The starting design is a nanobody (VHH) set against a dinitrogenase iron-molybdenum cofactor biosynthesis domain-containing protein from Dysgonomonas. All structures are modeled, and every verdict on binding is a prediction drawn from them, not a measurement.

Starting nanobody: EVQLLESGGGEVQPGGSLRLSCAASGFTVSSYVMSWYRQAPGKQREWVSTIFLGGLTVYAESVKGRFTISRDNAKNTLYLQMSSLRAEDTAVYYCAKAPPGVRFVLINDDDLDYWGQGTLVTVKP

Target: MIKTIAIITDKGTPGKEIKENMQVNVFRLENDKVSGYESIKLRSSDTGSFSKLLKIKEISLIYIDSMGNELKRLLQILGIHVKCKEEWEGDEFIRKFVFNI

In silico complex, binder last:
């Protein structure tokens, strides 16, 4: 099973809202193991450009600290699941990836 | 005082192997995101590999499958095991410590907290 997931970060920590110069940390998973990694720098806060990027990279799930409801709903309509910080409890990928302190 | 000291560089034939070490003092390597970068002559410094707090490792596409990052918490040391070396791997290799609170890869080297002095790896033509 191949799955592409992204974590949106701002200077190395999960980002709050989409803004210019954040990193889209793209992880390719094969049978639930990380098989690839790519980082993409966001060029703007434009939600159209952001959603297009996610579709082009075939990203089906993103993790971000927080995101406004309007963009979150748009991405869900496009078939892209969004998990904000309050939804990370019980998520095995983000927990194994990010050490909780 | 935070210090990072790279060692293990040298000359090697194509297809050869080297193990780089980064001895850390003034902090605990397992408490921070740690990375290797390299800078070839006349080129910009580029990201090579990162080990996350939970032990997950990620690699630049150019080194994936050939390099392995690891750490030894007892020795407070970060390693880069390099194999199947190519001429294009010739560079000064640096280890770097991310700032407190950073949990993910910092591709932009201006954001890193502390850097080692570097160790030269030369792969003969």
């Amino acid at each position: 099973m191949i799955k592409t997931i992204a974590i949106i970060t701002d200077k190395g920590t999960p980002g709050k809202e989409i803004k210019e110069n954040m990193q889209v940390n793209v992880f390719r998973l094969e049978n639930d193991k990380v098989s690839g990694y790519e980082s993409i720098k966001l060029r703007s806060s434009d939600t159209g450009s952001f959603s297009k990027l996610l579709k082009i990279k075939e990203i089906s799930l993103i993790y971000i600290d927080s995101m406004g409801n309007e963009l979150k709903r748009l991405l869900q309509i496009l078939g892209i699941h969004v998990k904000c910080k309050e939804e990370w409890e019980g998520d095995e990928f983000i927990r194994k990836f990010v050490f909780n302190i | 005082e935070v210090q990072l000291l790279e060692s293990g560089g040298g000359e090697v034939q194509p297809g050869g192997s080297l193990r780089l070490s980064c001895a850390a003092s003034g902090f605990t390597v397992s408490s921070y995101v740690m990375s290797w970068y390299r800078q070839a002559p006349g080129k910009q410094r580029e990201w090579v590999s990162t080990i996350f707090l939970g032990g997950l490792t990620v690699y630049a596409e150019s080194v994936k499958g050939r390099f392995t990052i690891s750490r030894d918490n007892a020795k407070n040391t970060l390693y880069l095991q390099m194999s199947s070396l190519r001429a294009e791997d010739t560079a000064v290799y640096y280890c770097a410590k991310a700032p407190p609170g950073v949990r993910f890869v910092l591709i932009n080297d201006d954001d890193l907290d502390y850097w080692g002095q570097g160790t030269l790896v030369t792969v003969k033509p």

Numbering runs sequentially along each chain, and residues belong to the binder unless marked as the target's. In CDR2, Phe52 and Leu56 lean on target Phe97, while Val58 joins framework Trp47 against target Tyr37. In CDR3, Phe104 sits among target Ile7, Thr9, Gly12, Pro14 and Phe97. The backbones of Arg103 and Phe104 hydrogen-bond with that of target Gly12, and the Val105 backbone with target Gln23.

## Variant 1: position 56

What does moving a side-chain branch with p.Leu56Ile do? Predicted affinity increases. Leucine meets target Val34 and Phe97, whereas isoleucine meets target Lys96 and Phe97, so its shape may suit the target's helix better. This variant becomes the running best.

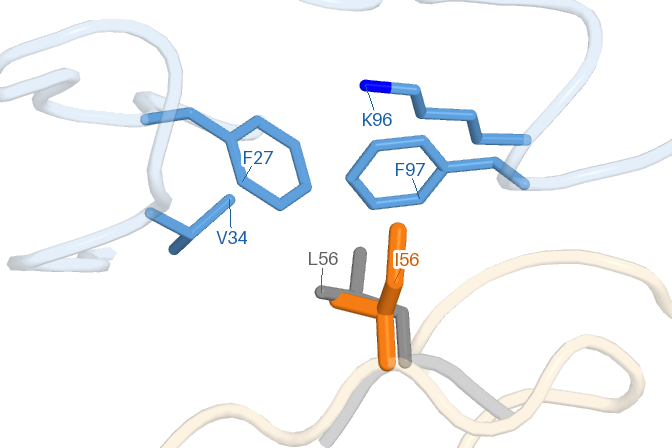
The p.Leu56Ile change near target Val34, Lys96 and Phe97, with the old side chain gray, the new one orange and target residues blue. Only one of the repeated predictions is pictured each time, with dashes for its possible hydrogen bonds; some don't hold up in repeat predictions, and the text doesn't count them.

## Variant 2: positions 57 and 104

How do p.Thr57Met and p.Phe104Val fare together? The variant ranks lower. Met57 gives up a faint contact with target Val34. Val104 gains target Asn25 but no longer rests against target Gly12, Pro14 or Val98. Removing the ring is the likelier cause, though the changes are not separated here.

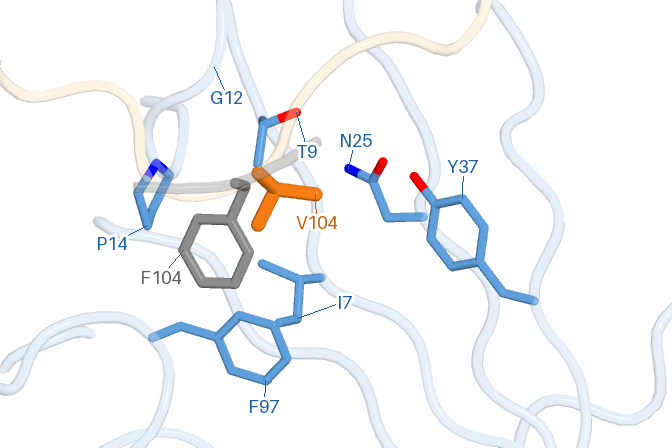
The p.Phe104Val change among target Ile7, Thr9, Pro14 and Phe97.

## Variant 3: positions 54 and 111

What comes of a pair of alanines, p.Gly54Ala and p.Asp111Ala? Predicted affinity stays about level, and the running best stands. Ala54 makes firmer contact with target Lys96, while Ala111 loses the salt bridge to target Lys11. These effects may cancel, or both may be small.

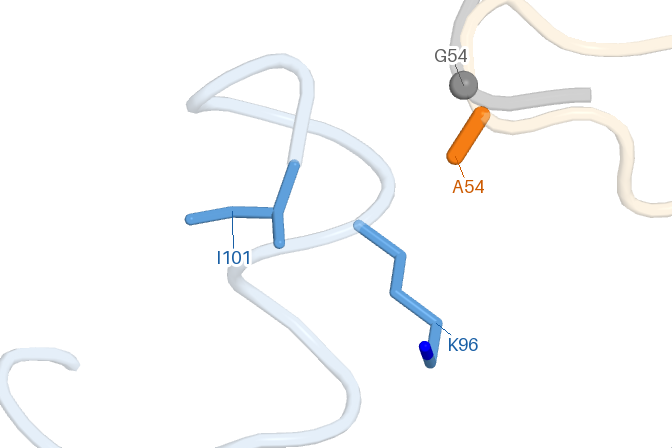
The p.Gly54Ala change beside target Lys96 and Ile101.

## Variant 4: positions 56 and 103

What if p.Ile56Leu accompanies p.Arg103Ser? The pair is expected to reduce affinity. Leu56 trades target Lys96 for target Val34, undoing the earlier predicted gain. Ser103 keeps the backbone bond to target Gly12 and adds a hydrogen bond to the backbone of target Phe97, but loses target Val98. Serine's own effect is unclear.

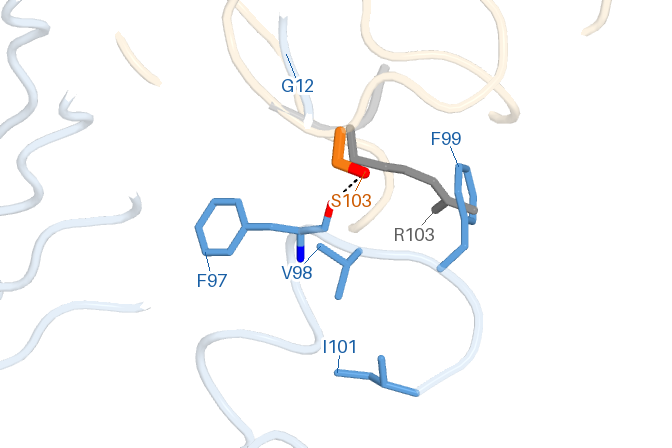
The p.Arg103Ser change with target Gly12, Phe97 and Val98.

## Variant 5: position 58

Does the extra carbon of p.Val58Ile matter? It brings a large predicted loss. Both side chains touch target Phe27 and Tyr37, so local contacts do not explain it. Farther off, Val105 loses its bond to target Gln23 and Leu106 leaves target Lys11, suggesting that the added bulk shifts the binder.

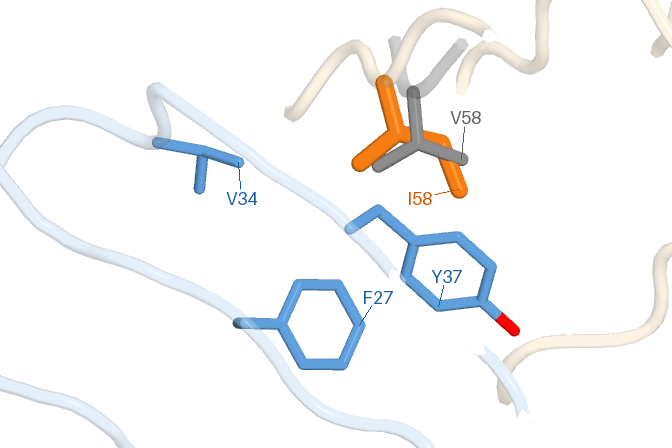
The p.Val58Ile change near target Phe27 and Tyr37.

## Variant 6: position 52

What happens when p.Phe52Tyr adds a hydroxyl? Predicted affinity decreases sharply. The ring keeps target Phe97 but loses target Phe27, and Val105 parts from target Gln23 and Tyr37. A longer, more polar ring may fit poorly beside these target aromatics.

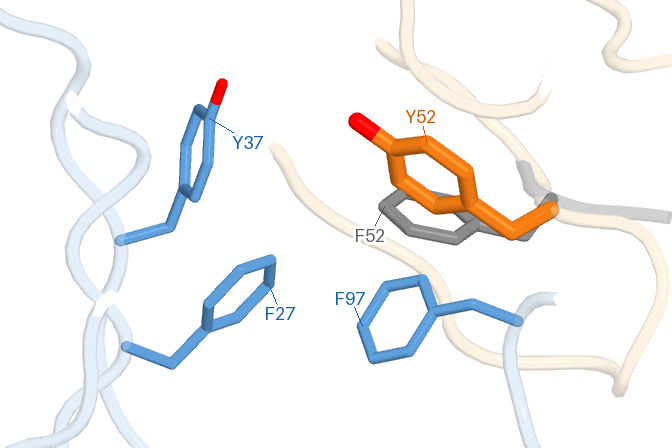
The p.Phe52Tyr change beside target Phe27, Tyr37 and Phe97.

## Variant 7: positions 103 and 105

How does CDR3 take p.Arg103Tyr with p.Val105Pro? Together they are predicted to be helpful, and both enter the running best. Tyr103 retains target Gly12 and Val98 and adds target Phe97. Pro105 only grazes target Gln23 in this model, lacking valine's hydrogen bond and its contact with target Tyr37. Aromatic packing or a stiffer loop could outweigh those losses, but neither change can be credited alone.

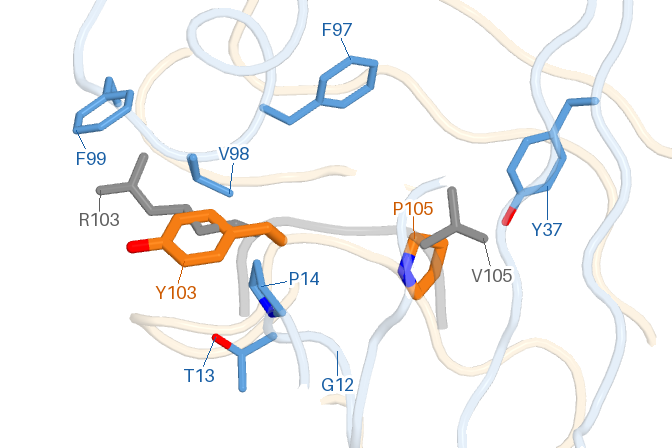
The p.Arg103Tyr and p.Val105Pro changes with target Gly12, Tyr37, Phe97 and Val98.

## Variant 8: positions 58 and 101

What follows from p.Val58Tyr and p.Gly101Tyr? The variant ranks far lower, and its placement on the target is uncertain. In the running best, Val58 lies against target Phe27 and Tyr37, and Gly101 skims target Gly12 and Thr13. The rings may crowd these spots, but no reliable new contacts can confirm that.

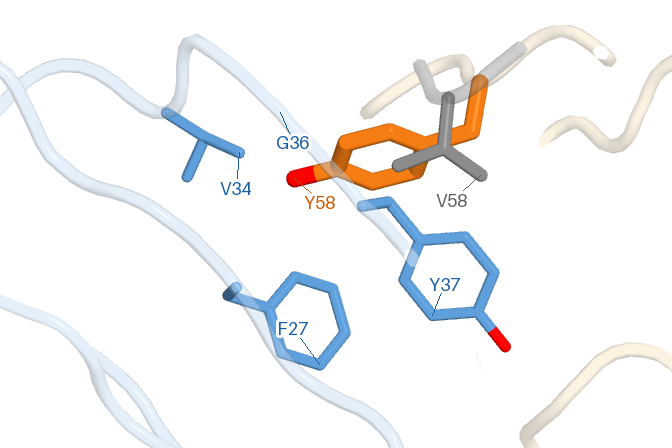
The p.Val58Tyr change with target Phe27, Val34 and Tyr37.

## Variant 9: positions 52 and 54

What about shrinking one CDR2 residue and lengthening another, with p.Phe52Val and p.Gly54Lys? This is expected to enhance affinity greatly. Val52 gives up target Phe27 but holds target Phe97. Where glycine made a backbone bond with target Lys96, Lys54 hydrogen-bonds to the backbone of target Arg95 and Val98 and lies along target Lys96 and Phe99. Phe104 also gains target Pro14, Ile94 and Val98.

Lysine plausibly suits this spot because the end of a helix exposes carbonyl oxygens that welcome a positive hydrogen-bond donor. Valine's share is unknown, and both changes carry forward.

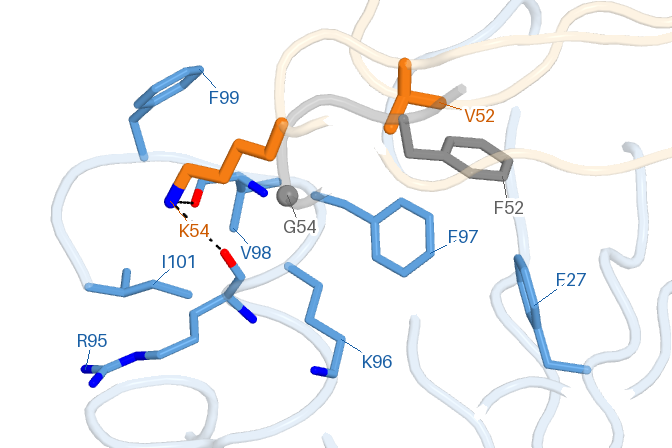
The p.Gly54Lys and p.Phe52Val changes near target Phe27 and target Arg95 through Phe99.

## Variant 10: position 59

What does removing a ring with p.Tyr59Ser do? It is predicted to be harmless, and the running best keeps tyrosine. Either residue merely brushes target Tyr37. The salt bridge from Asp111 to target Lys11 also disappears, hinting that it is dispensable.

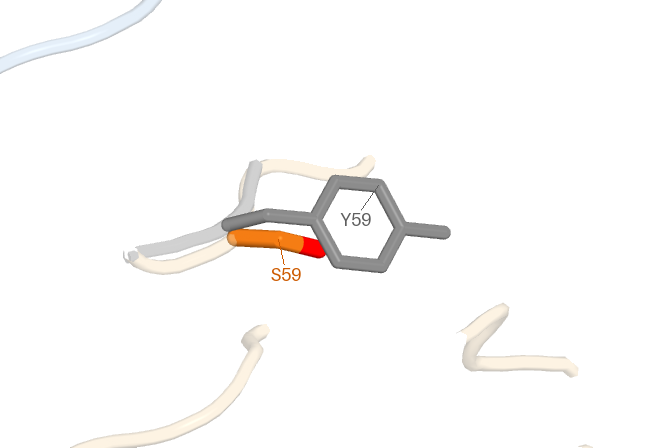
The p.Tyr59Ser change, with no target residue close enough to draw.

## Variant 11: positions 54 and 56

Where does restoring starting residues through p.Lys54Gly and p.Ile56Leu lead? It leads to a predicted loss. Glycine cannot supply lysine's bonds to target Arg95 and Val98, and Leu56 again exchanges target Lys96 for target Val34. Leu53 and Tyr103 also lose target Phe99, suggesting a looser hold around the helix end.

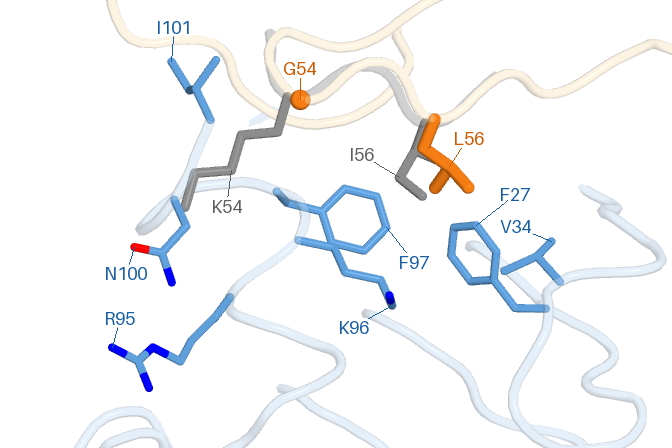
The p.Lys54Gly and p.Ile56Leu changes with target Val34, Arg95, Lys96 and Phe97.

## Variant 12: position 104

How does p.Phe104Val fare alone? It is predicted to be very harmful. Valine still reaches target Ile7, Thr9 and Gly12 and adds target Asn25, but loses target Pro14, Ile94, Phe97 and Val98, along with the backbone bond to target Gly12. Even the Lys54 hydrogen bonds vanish. The ring appears to span the target's strand and helix, steadying both binder loops.

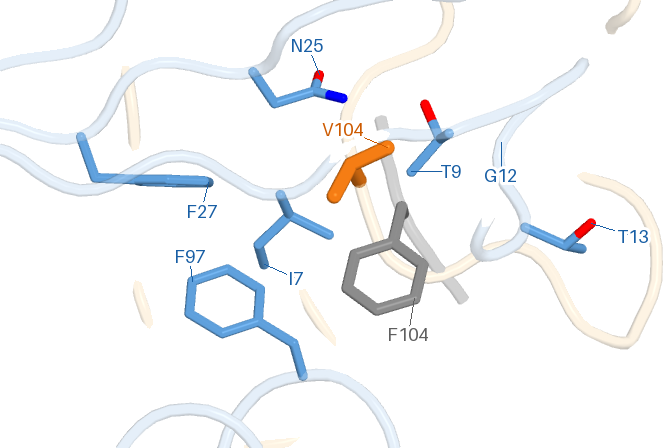
The p.Phe104Val change amid target Ile7, Thr9, Gly12, Asn25 and Phe97.

## Variant 13: positions 102 and 111

What results from p.Val102Leu plus p.Asp111Gly? Predicted affinity decreases steeply. Leu102 touches target Gly12 as valine does, but Gly111 loses the salt bridge to target Lys11, and Lys54 loses its hydrogen bonds. Since other variants shed that bridge without penalty, glycine's flexibility or leucine's bulk may matter more.

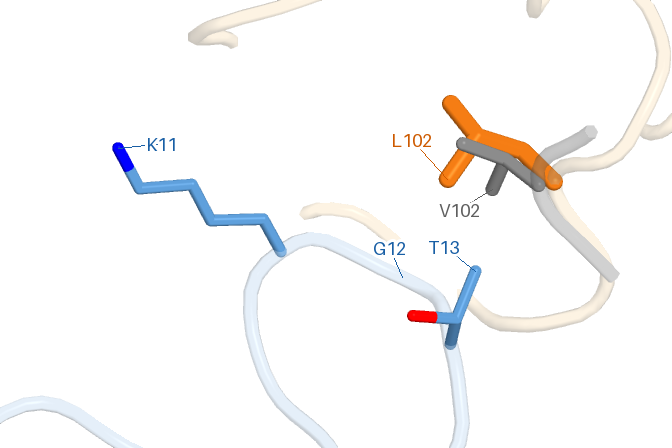
The p.Val102Leu change beside target Lys11, Gly12 and Thr13.

## Variant 14: positions 59 and 105

How do p.Tyr59Phe and p.Pro105Asn compare with the running best? They rank much lower. Position 59 loses only a marginal contact. In the current running best, Pro105 meets target Tyr37 and its backbone bonds to target Gln23, whereas Asn105 just grazes target Gly12. Given the tolerance of serine at 59, losing proline is the likelier cause.

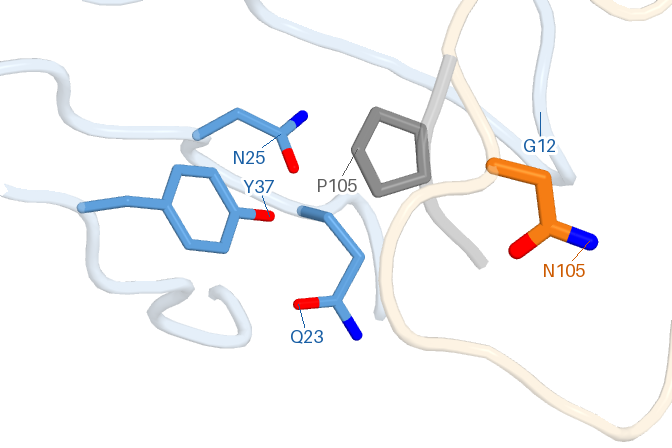
The p.Pro105Asn change near target Gly12, Gln23 and Tyr37.

## Variant 15: position 59

Does a flexible side chain, from p.Tyr59Met, make a difference? The ranking hardly moves, and the change is not kept. Methionine, like tyrosine, scarcely reaches target Tyr37, which fits a position at the rim of the interface.

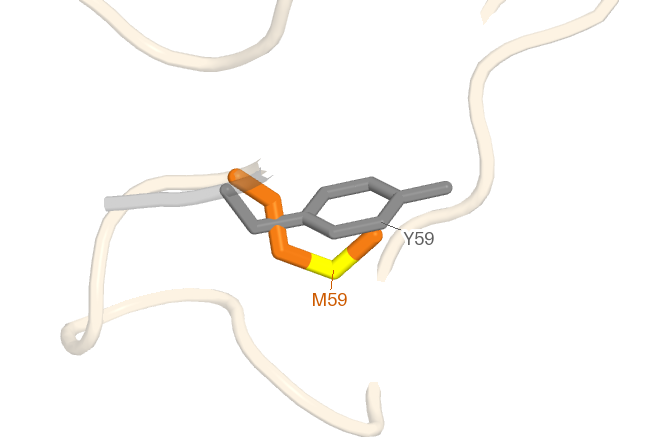
The p.Tyr59Met change, with no target residue near enough to show.

## Variant 16: positions 58 and 111

What do the tryptophans of p.Val58Trp and p.Asp111Trp bring? The result is a large predicted loss. Trp58 keeps target Phe27 and Tyr37 and reaches target Phe97, but Val52 loses that same residue and Phe104 loses target Ile94. Trp111 touches target Lys11 without a salt bridge. The added bulk may displace neighbors from their own contacts.

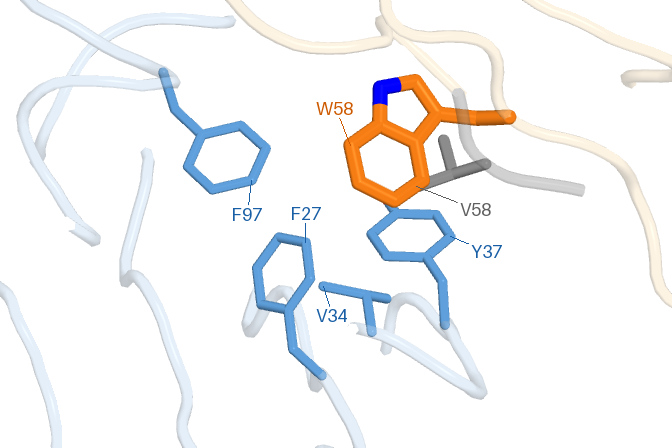
The p.Val58Trp change among target Phe27, Tyr37 and Phe97.

## Variant 17: positions 52 and 54

What if p.Val52Tyr is paired with p.Lys54Leu? This is expected to reduce affinity substantially. Tyr52 adds target Phe27, while Leu54 stays against target Lys96 and Phe99 but cannot donate lysine's hydrogen bonds. Phe104 loses target Pro14 and Ile94, and Pro105 its bond to target Gln23, echoing the CDR3 disturbance seen earlier with Tyr52.

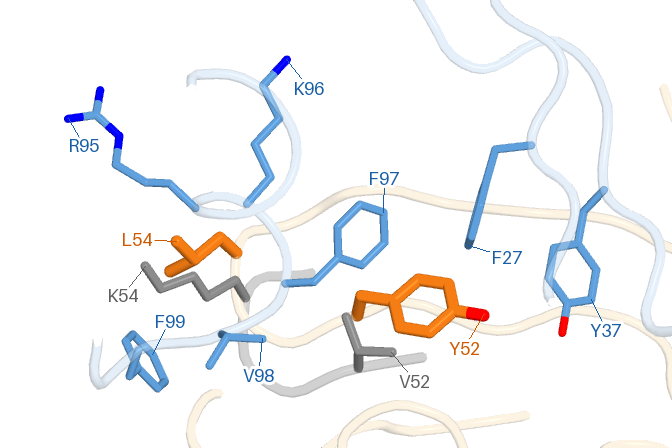
The p.Lys54Leu and p.Val52Tyr changes with target Phe27, Lys96, Phe97 and Phe99.

## Variant 18: positions 54 and 106

Where do p.Lys54Gly and p.Leu106Phe land? They rank far below the running best. Gly54 replaces lysine's contacts with a backbone bond to target Lys96. Phe106 leaves target Lys11 and Gly12 for target Gln23, to which Ile107 loses its backbone bond. Both loops are affected, so either change could contribute.

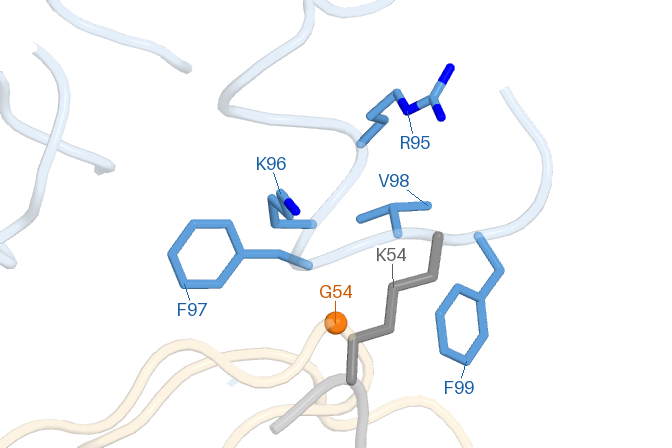
The p.Lys54Gly change beside target Arg95 through Phe99.

## Variant 19: position 54

What does p.Lys54Leu do by itself? Predicted affinity decreases. Leucine keeps target Lys96 but loses target Phe99 and the bonds to target Arg95 and Val98, supporting a role for lysine's reach and charged tip. The drop is milder than in variant 17, implying that Tyr52 adds harm there.

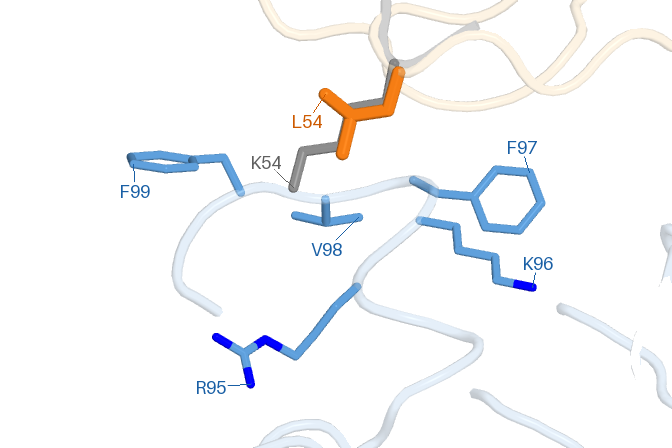
The p.Lys54Leu change beside target Arg95 through Phe99.

## What the target wants

The best design overall is variant 9, which ranks far higher than the start and carries p.Phe52Val, p.Gly54Lys, p.Leu56Ile, p.Arg103Tyr and p.Val105Pro. Its interface is predicted with confidence.

Final nanobody: EVQLLESGGGEVQPGGSLRLSCAASGFTVSSYVMSWYRQAPGKQREWVSTIVLKGITVYAESVKGRFTISRDNAKNTLYLQMSSLRAEDTAVYYCAKAPPGVYFPLINDDDLDYWGQGTLVTVKP

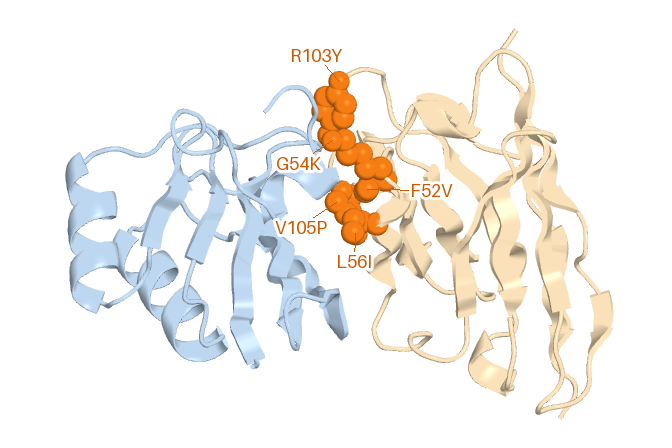
The whole final complex, with the target pale blue, the binder pale orange and side chains that differ from the start as orange spheres.

The predictions favor a large aromatic ring at 104, spanning target Ile7, Pro14, Ile94 and Phe97, and a long, positive donor at 54 for the backbone of target Arg95 and Val98. Compact branched residues, Val52, Ile56 and Val58, suit the aromatic patch of target Phe27, Tyr37 and Phe97. Tyr103 and Pro105 are favored as a pair, in a loop whose backbone bonds to target Gly12 and Gln23.

Position 59 tolerates varied side chains, and the Asp111 salt bridge appears optional. The predictions argue against shrinking Phe104 to valine, stripping the charged tip from Lys54, placing tyrosine at 52, or enlarging Val58 by even one carbon.